Engineer: The target is an ABC transporter ATP-binding/permease protein from Mucisphaera calidilacus: MQISLMMVKADGSRREFPVEGQRVVVGRAGGCDLRIPVASVSRRHCLIEVSDDGLRLRDLGSSNGTFRNGTRVEEATLDAGDHIEIGPVTFRVLVNGQPDDGQPVITVIPQDQHATSGNDLKA

The starting minibinder, our first reference, has 63 residues: QPPNYRFYEEQGQPFLEVLDLNTGKYILAYLEDFRRFIRENRRPGQSYDEIFEEFLRDQDRPQ

The predicted pose of the binder on its target:
Amino acid sequence: MQISLMMVKADGSRREFPVEGQRVVVGRAGGCDLRIPVASVSRRHCLIEVSDDGLRLRDLGSSNGTFRNGTRVEEATLDAGDHIEIGPVTFRVLVNGQPDDGQPVITVIPQDQHATSGNDLKA
Amino acid sequence: QPPNYRFYEEQGQPFLEVLDLNTGKYILAYLEDFRRFIRENRRPGQSYDEIFEEFLRDQDRPQ
């Protein structure tokens, strides 16, 4: 079972973040598997677990809460197409590439390295 | 020094998307937070890799 978190941006564009392994810690701190360094995200905010029984979402004692489909949860089962809100970011859960609304799911990192400020961000 | 991060160019988006090249893990930062940190802390000759590392340490601090 392959799991991805897809961020839908304000302009409608999409960015997919693959879930590697069977546990994904989301939070502000170093060591998190998906890191969101913003004040409204707790250092260890929530956990996504992949098992034979499906996907589970667990809040890790976050200050602002973890939301599934608009509802605050402590622990919940995740299904394909569910939305997870963590601070200012909302992810859509993809399971084996589903749901697919006719657009490719991109897991390959672009080669260009430019800041959004227009300055050269090449290392 | 090889780069530690890959920064993705996004026009008009509030988030700066960054890949940690050493771990393969993603970082989603506010672009305005990073820009402010650069304005307040950048030193001559400092690479974006280097100041982003400092930014992450600053964001990870308690309080």

Where do they meet?

Analyst: The binder's third strand pairs with the backbone of target Arg35, setting binder Leu28 against target Met7, Phe17 and Phe91. Its second helix covers target Pro37 and reaches target Arg28, Arg35 and Arg43. All structures and effects here are unverified computed predictions, not measurements.

Engineer: In trial 1, is binding worse or better with asparagine in place of Arg6, glutamine of Tyr26, arginine of Ile27 and leucine of Tyr48?

Analyst: Far worse, by prediction, with no reliable pose. Tyr26 and Tyr48 lose hydrogen-bonding side chains beside target Arg15 and Asn119, and Arg27 might repel target Arg35, but no single cause is isolated.

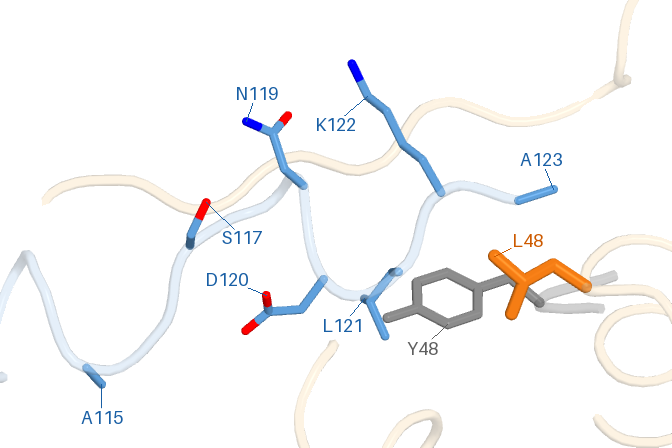
Leucine in place of Tyr48 near target Asn119 and Leu121, with old side chain gray, new orange and target blue. These views use one predicted model apiece and draw its polar contacts as dashes; the text follows the consensus of the predictions, so the two can differ.

Engineer: Say whether histidine in place of Glu9, methionine of Gln13, tyrosine of Leu28 and glutamine of Leu56 hurt or help in trial 2.

Analyst: They hurt predicted binding badly, leaving the pose uncertain. Tyrosine may crowd Leu28's hydrophobic patch, while polar glutamine may suit target Pro37 poorly.

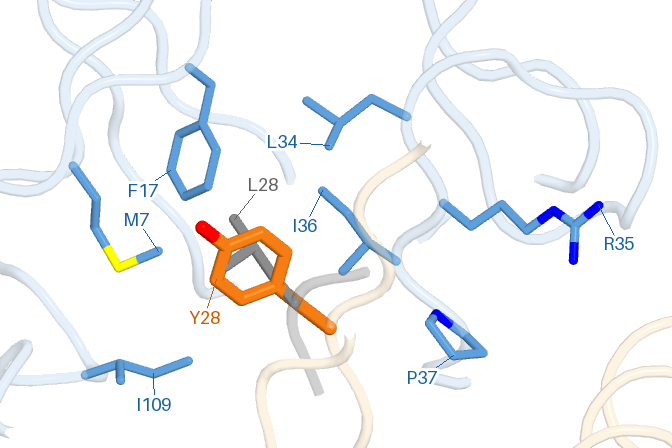
Tyrosine in place of Leu28 near target Met7, Phe17 and Leu34.

Engineer: Trial 3 puts tryptophan in place of both Tyr26 and Leu56, phenylalanine of Leu28 and proline of Arg61. Is the effect positive, negative or null?

Analyst: Strongly negative in the model, with no dependable complex. Three packing residues grow, possibly overfilling the interface, and proline may disturb the helix.

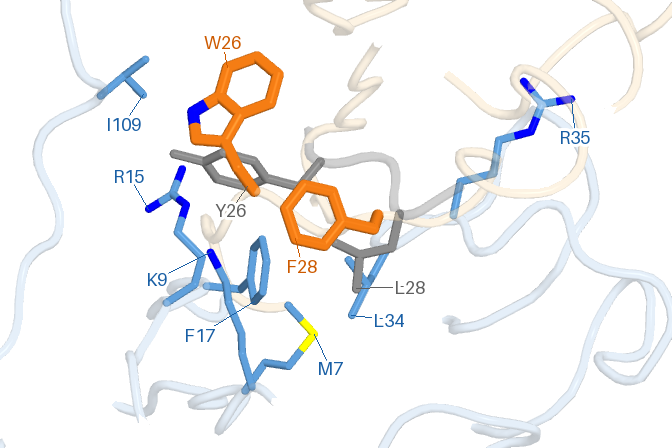
Phenylalanine in place of Leu28 and tryptophan of Tyr26, overlaid on the reference pose near target Arg15 and Phe17.

Engineer: Is trial 4 tighter or looser, with glycine in place of Pro3, aspartate of Arg6, histidine of Tyr8 and leucine of Phe15?

Analyst: Much looser, as computed, and its placement is unclear. In the reference, Tyr8 rests on target Ile109 and Pro110, and Phe15 on target Pro88 and Val89. Smaller replacements may cover less.

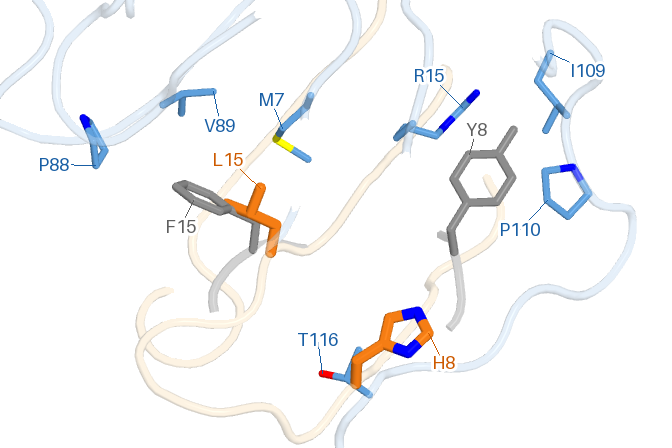
Histidine in place of Tyr8 and leucine of Phe15, overlaid on the reference pose near target Pro88 and Pro110.

Engineer: In trial 5, is binding preserved, improved or reduced with histidine in place of Glu10?

Analyst: Greatly improved, by prediction, making this the reference. Glutamate's salt bridge to target Lys9 gives way to a ring that contacts target Met7 and Thr90 and hydrogen-bonds to the target backbone at Val8 and Thr90. Combining packing with polar bonding probably suits this strand. The pose also shifts, moving binder Tyr8 onto target Met7 and Lys9.

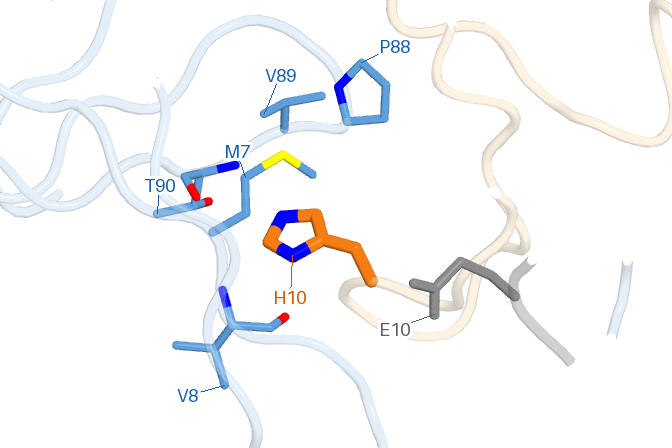
Histidine in place of Glu10 near target Met7, Val8 and Thr90, with the old binder overlaid on the new pose.

Engineer: Does trial 6 weaken or strengthen binding, with aspartate in place of Glu17, phenylalanine of Tyr30, tyrosine of Arg39 and valine of Leu56?

Analyst: It sharply weakens predicted binding, and no clear pose emerges. Shorter side chains may compromise Glu17's salt bridge to target Arg15 and Leu56's reach to target Pro37.

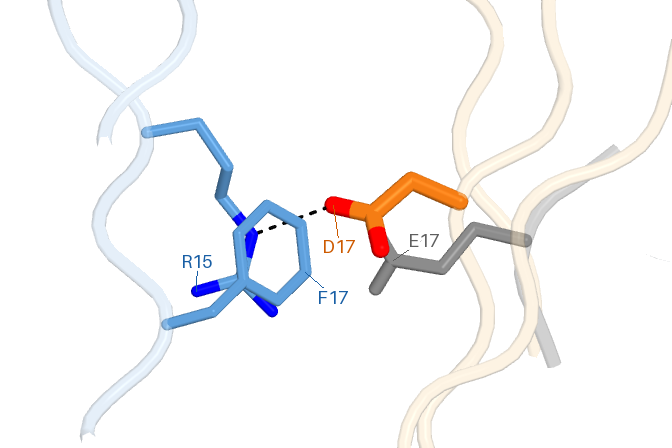
Aspartate in place of Glu17 near target Arg15 and Phe17.

Engineer: Is trial 7 worse or better, with histidine in place of Phe15, methionine of Leu28, lysine of binder Arg35 and phenylalanine of Asp60?

Analyst: Far worse in the model, without a trustworthy pose. Phenylalanine cannot reproduce Asp60's salt bridge to target Arg43, though the altered hydrophobic contacts could matter too.

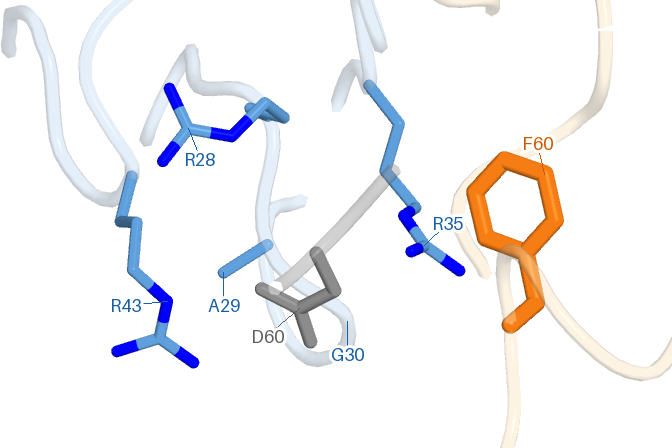
Phenylalanine in place of Asp60, overlaid on the reference pose near target Ala29 and Arg43.

Engineer: Say whether alanine in place of Leu56 hurts or helps in trial 8.

Analyst: It hurts severely, leaving no convincing predicted complex. Leucine lies against target Arg35 and Pro37, which a lone methyl probably cannot cover.

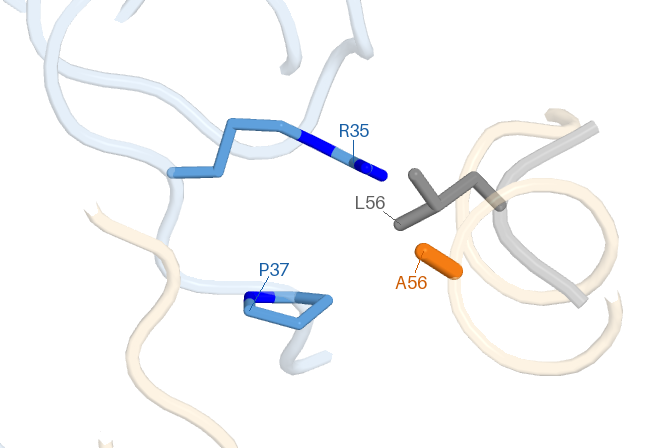
Alanine in place of Leu56 near target Arg35 and Pro37.

Engineer: Trial 9 puts tyrosine in place of both Lys25 and Arg42, valine of binder Arg35 and serine of Arg61. Positive, negative or null?

Analyst: Strongly negative for predicted affinity. Tyr25 still touches target Asp33 but loses lysine's salt bridge, and binder Tyr8 leaves target Arg15. These losses may outweigh Ser61's new backbone bond to target Arg28.

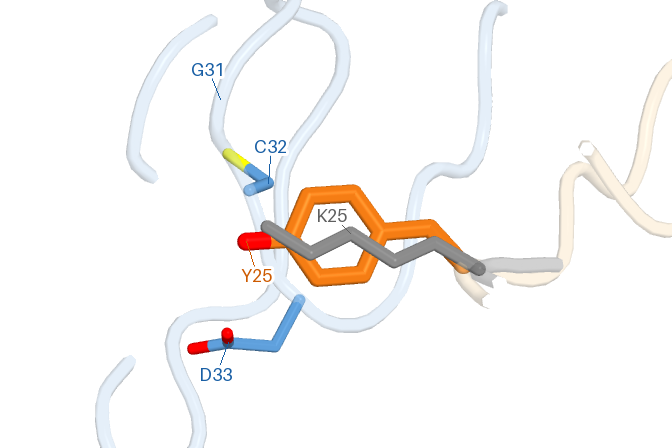
Tyrosine in place of Lys25 near target Asp33, with the old binder overlaid on the new pose.

Engineer: Is trial 10 tighter or looser, with threonine in place of Phe7, leucine of Tyr30, tyrosine of Gln59 and arginine of Pro62?

Analyst: Tighter, as modelled, so it becomes the reference. Thr7 trades packing against target Leu121 for a hydrogen bond to target Asp120. Leu30 keeps tyrosine's contacts, Tyr59 adds packing against target Arg28 and Val38, and Arg62's backbone bonds to target Arg28. Any of these could contribute.

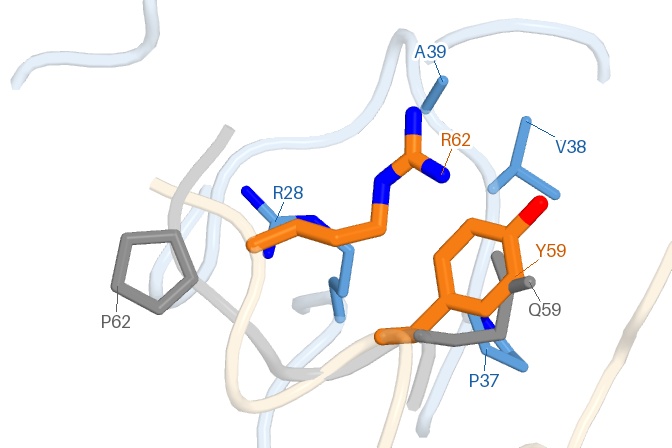
Tyrosine in place of Gln59 and arginine of Pro62 near target Arg28, Pro37 and Val38.

Engineer: Does trial 11 preserve, improve or reduce binding, with aspartate in place of Glu9, lysine of Glu17 and phenylalanine of both Leu56 and Tyr59?

Analyst: Predicted binding is greatly reduced, and the pose unresolved. Lys17 would face target Arg15 with like charge, and Phe56 may fit leucine's space poorly.

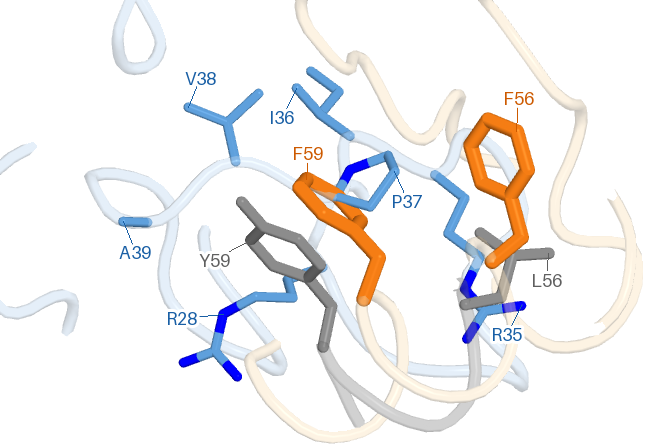
Phenylalanine in place of Leu56 and Tyr59, overlaid on the reference pose near target Arg35 and Pro37.

Engineer: Does serine in place of Ile27 weaken or strengthen binding in trial 12?

Analyst: Neither; the prediction is about steady and the reference stays. Serine only grazes target Arg35 and Pro37, and binder Asp60 loses its salt bridge to that arginine. Isoleucine's packing there appears dispensable.

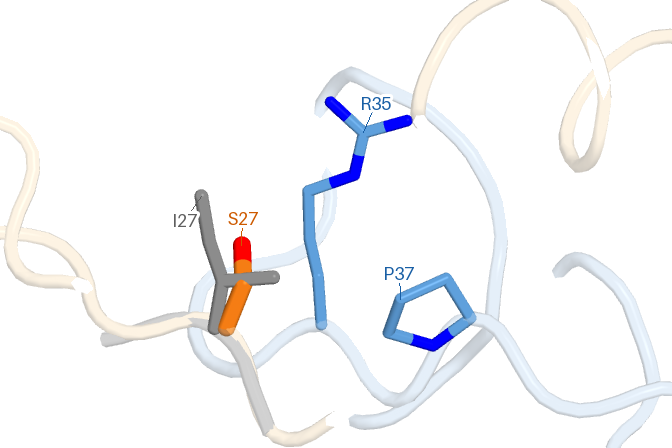
Serine in place of Ile27 near target Arg35 and Pro37.

Engineer: Is trial 13 worse or better, with glutamate in place of Arg57?

Analyst: Neither, by prediction, so it isn't kept. Neither residue contacts the target steadily, which probably explains why reversing the charge is tolerated.

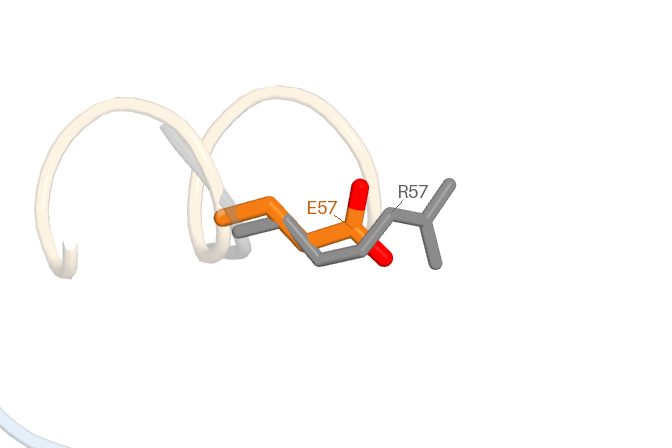
Glutamate in place of Arg57, with no target residue close enough to draw.

Engineer: Say whether asparagine in place of Tyr59 hurts or helps in trial 14.

Analyst: Neither, in the model, and tyrosine stays. Asparagine gives up target Val38 but hydrogen-bonds to target Pro37's backbone, while binder Gln63's backbone bonds to target Arg28, perhaps compensating.

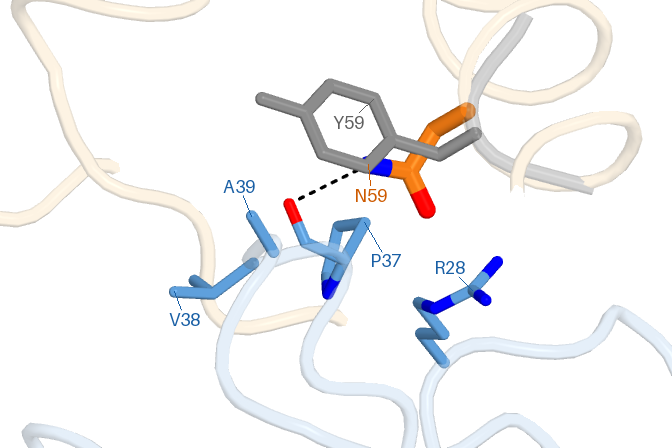
Asparagine in place of Tyr59 near target Arg28, Pro37 and Val38.

Engineer: Trial 15 puts phenylalanine in place of Pro3, asparagine of Gln11, serine of Ile27 and glutamate of Asp60. Positive, negative or null?

Analyst: Positive for predicted affinity, giving a new reference. Asn11 and Glu60 keep their predecessors' contacts, Phe3 has no steady partner, and Ser27 alone is neutral. The backbones of binder Arg61 and Arg62 gain bonds to target Arg43, although Lys25's salt bridge and Tyr59's packing against target Arg28 disappear. The contacts don't settle which change helps.

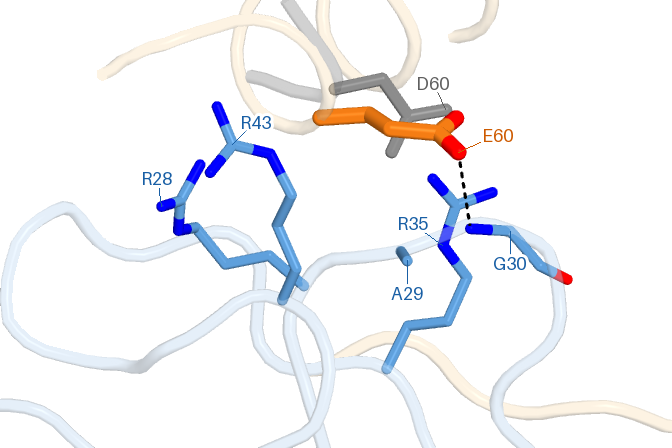
Glutamate in place of Asp60 near target Gly30, Arg35 and Arg43.

Engineer: Is trial 16 tighter or looser, with serine in place of Glu17, isoleucine of Leu28, glutamate of Arg61 and phenylalanine of Gln63?

Analyst: Looser, as computed. Ile28 retains leucine's contacts and Phe63 meets target Arg28, but Ser17 offers target Arg15 a hydrogen bond instead of a salt bridge. Binder positions 11, 26 and 61 also lose hydrogen bonds, suggesting weaker polar anchoring.

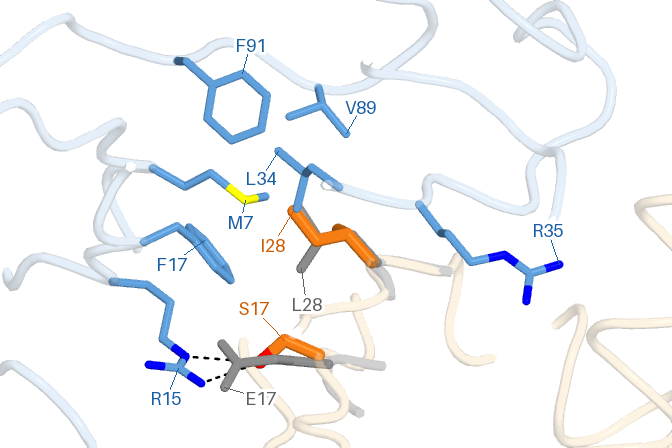
Isoleucine in place of Leu28 and serine of Glu17 near target Arg15, Phe17 and Phe91.

Engineer: In trial 17, is binding preserved, improved or reduced with glutamate in place of Gln63?

Analyst: Preserved, by prediction, and the reference stands. This terminal glutamate only brushes target Arg28 and Arg43, probably too loosely for its charge to help.

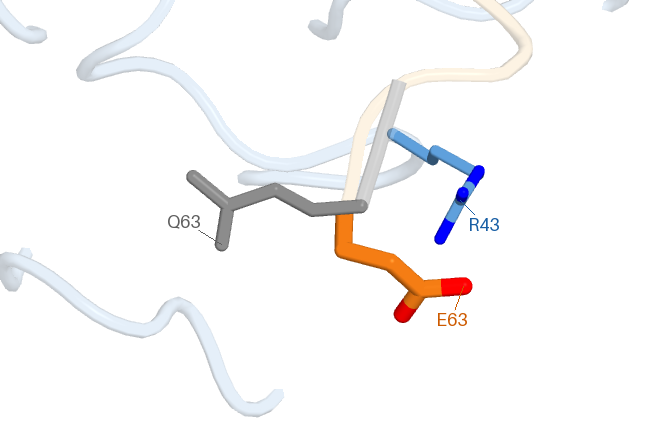
Glutamate in place of Gln63 near target Arg43.

Engineer: Which design is best overall?

Analyst: That of trial 15, which also carries the changes from trials 5 and 10 and is predicted to bind far better than the start: QPFNYRTYEHNGQPFLEVLDLNTGKYSLALLEDFRRFIRENRRPGQSYDEIFEEFLRDYERRQ

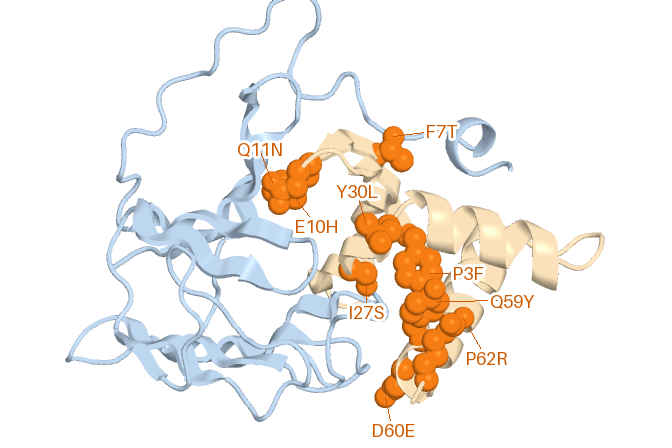
The final complex, with target pale blue, binder pale orange and changed side chains as orange spheres.

Engineer: What does this target want from a binder?

Analyst: The predictions most clearly favor histidine at binder position 10, against target Met7 and Thr90, and leucine at 56, over target Arg35 and Pro37. Each has the support of a single change.

Grouped changes suggest, less firmly, keeping an aliphatic residue at 28 in the hydrophobic patch, phenylalanine at 15 by target Pro88, and tyrosine at 26 and glutamate at 17 by target Arg15. An acid at 60 suits the nearby target arginines, which also bond to the binder's backbone. Binder positions 27, 57, 59 and 63 tolerate the polar replacements tried singly.

The predictions argue against trimming Leu56 to alanine and, more tentatively, against aromatic bulk at 28 or 56 and against shortening Glu17 or reversing its charge.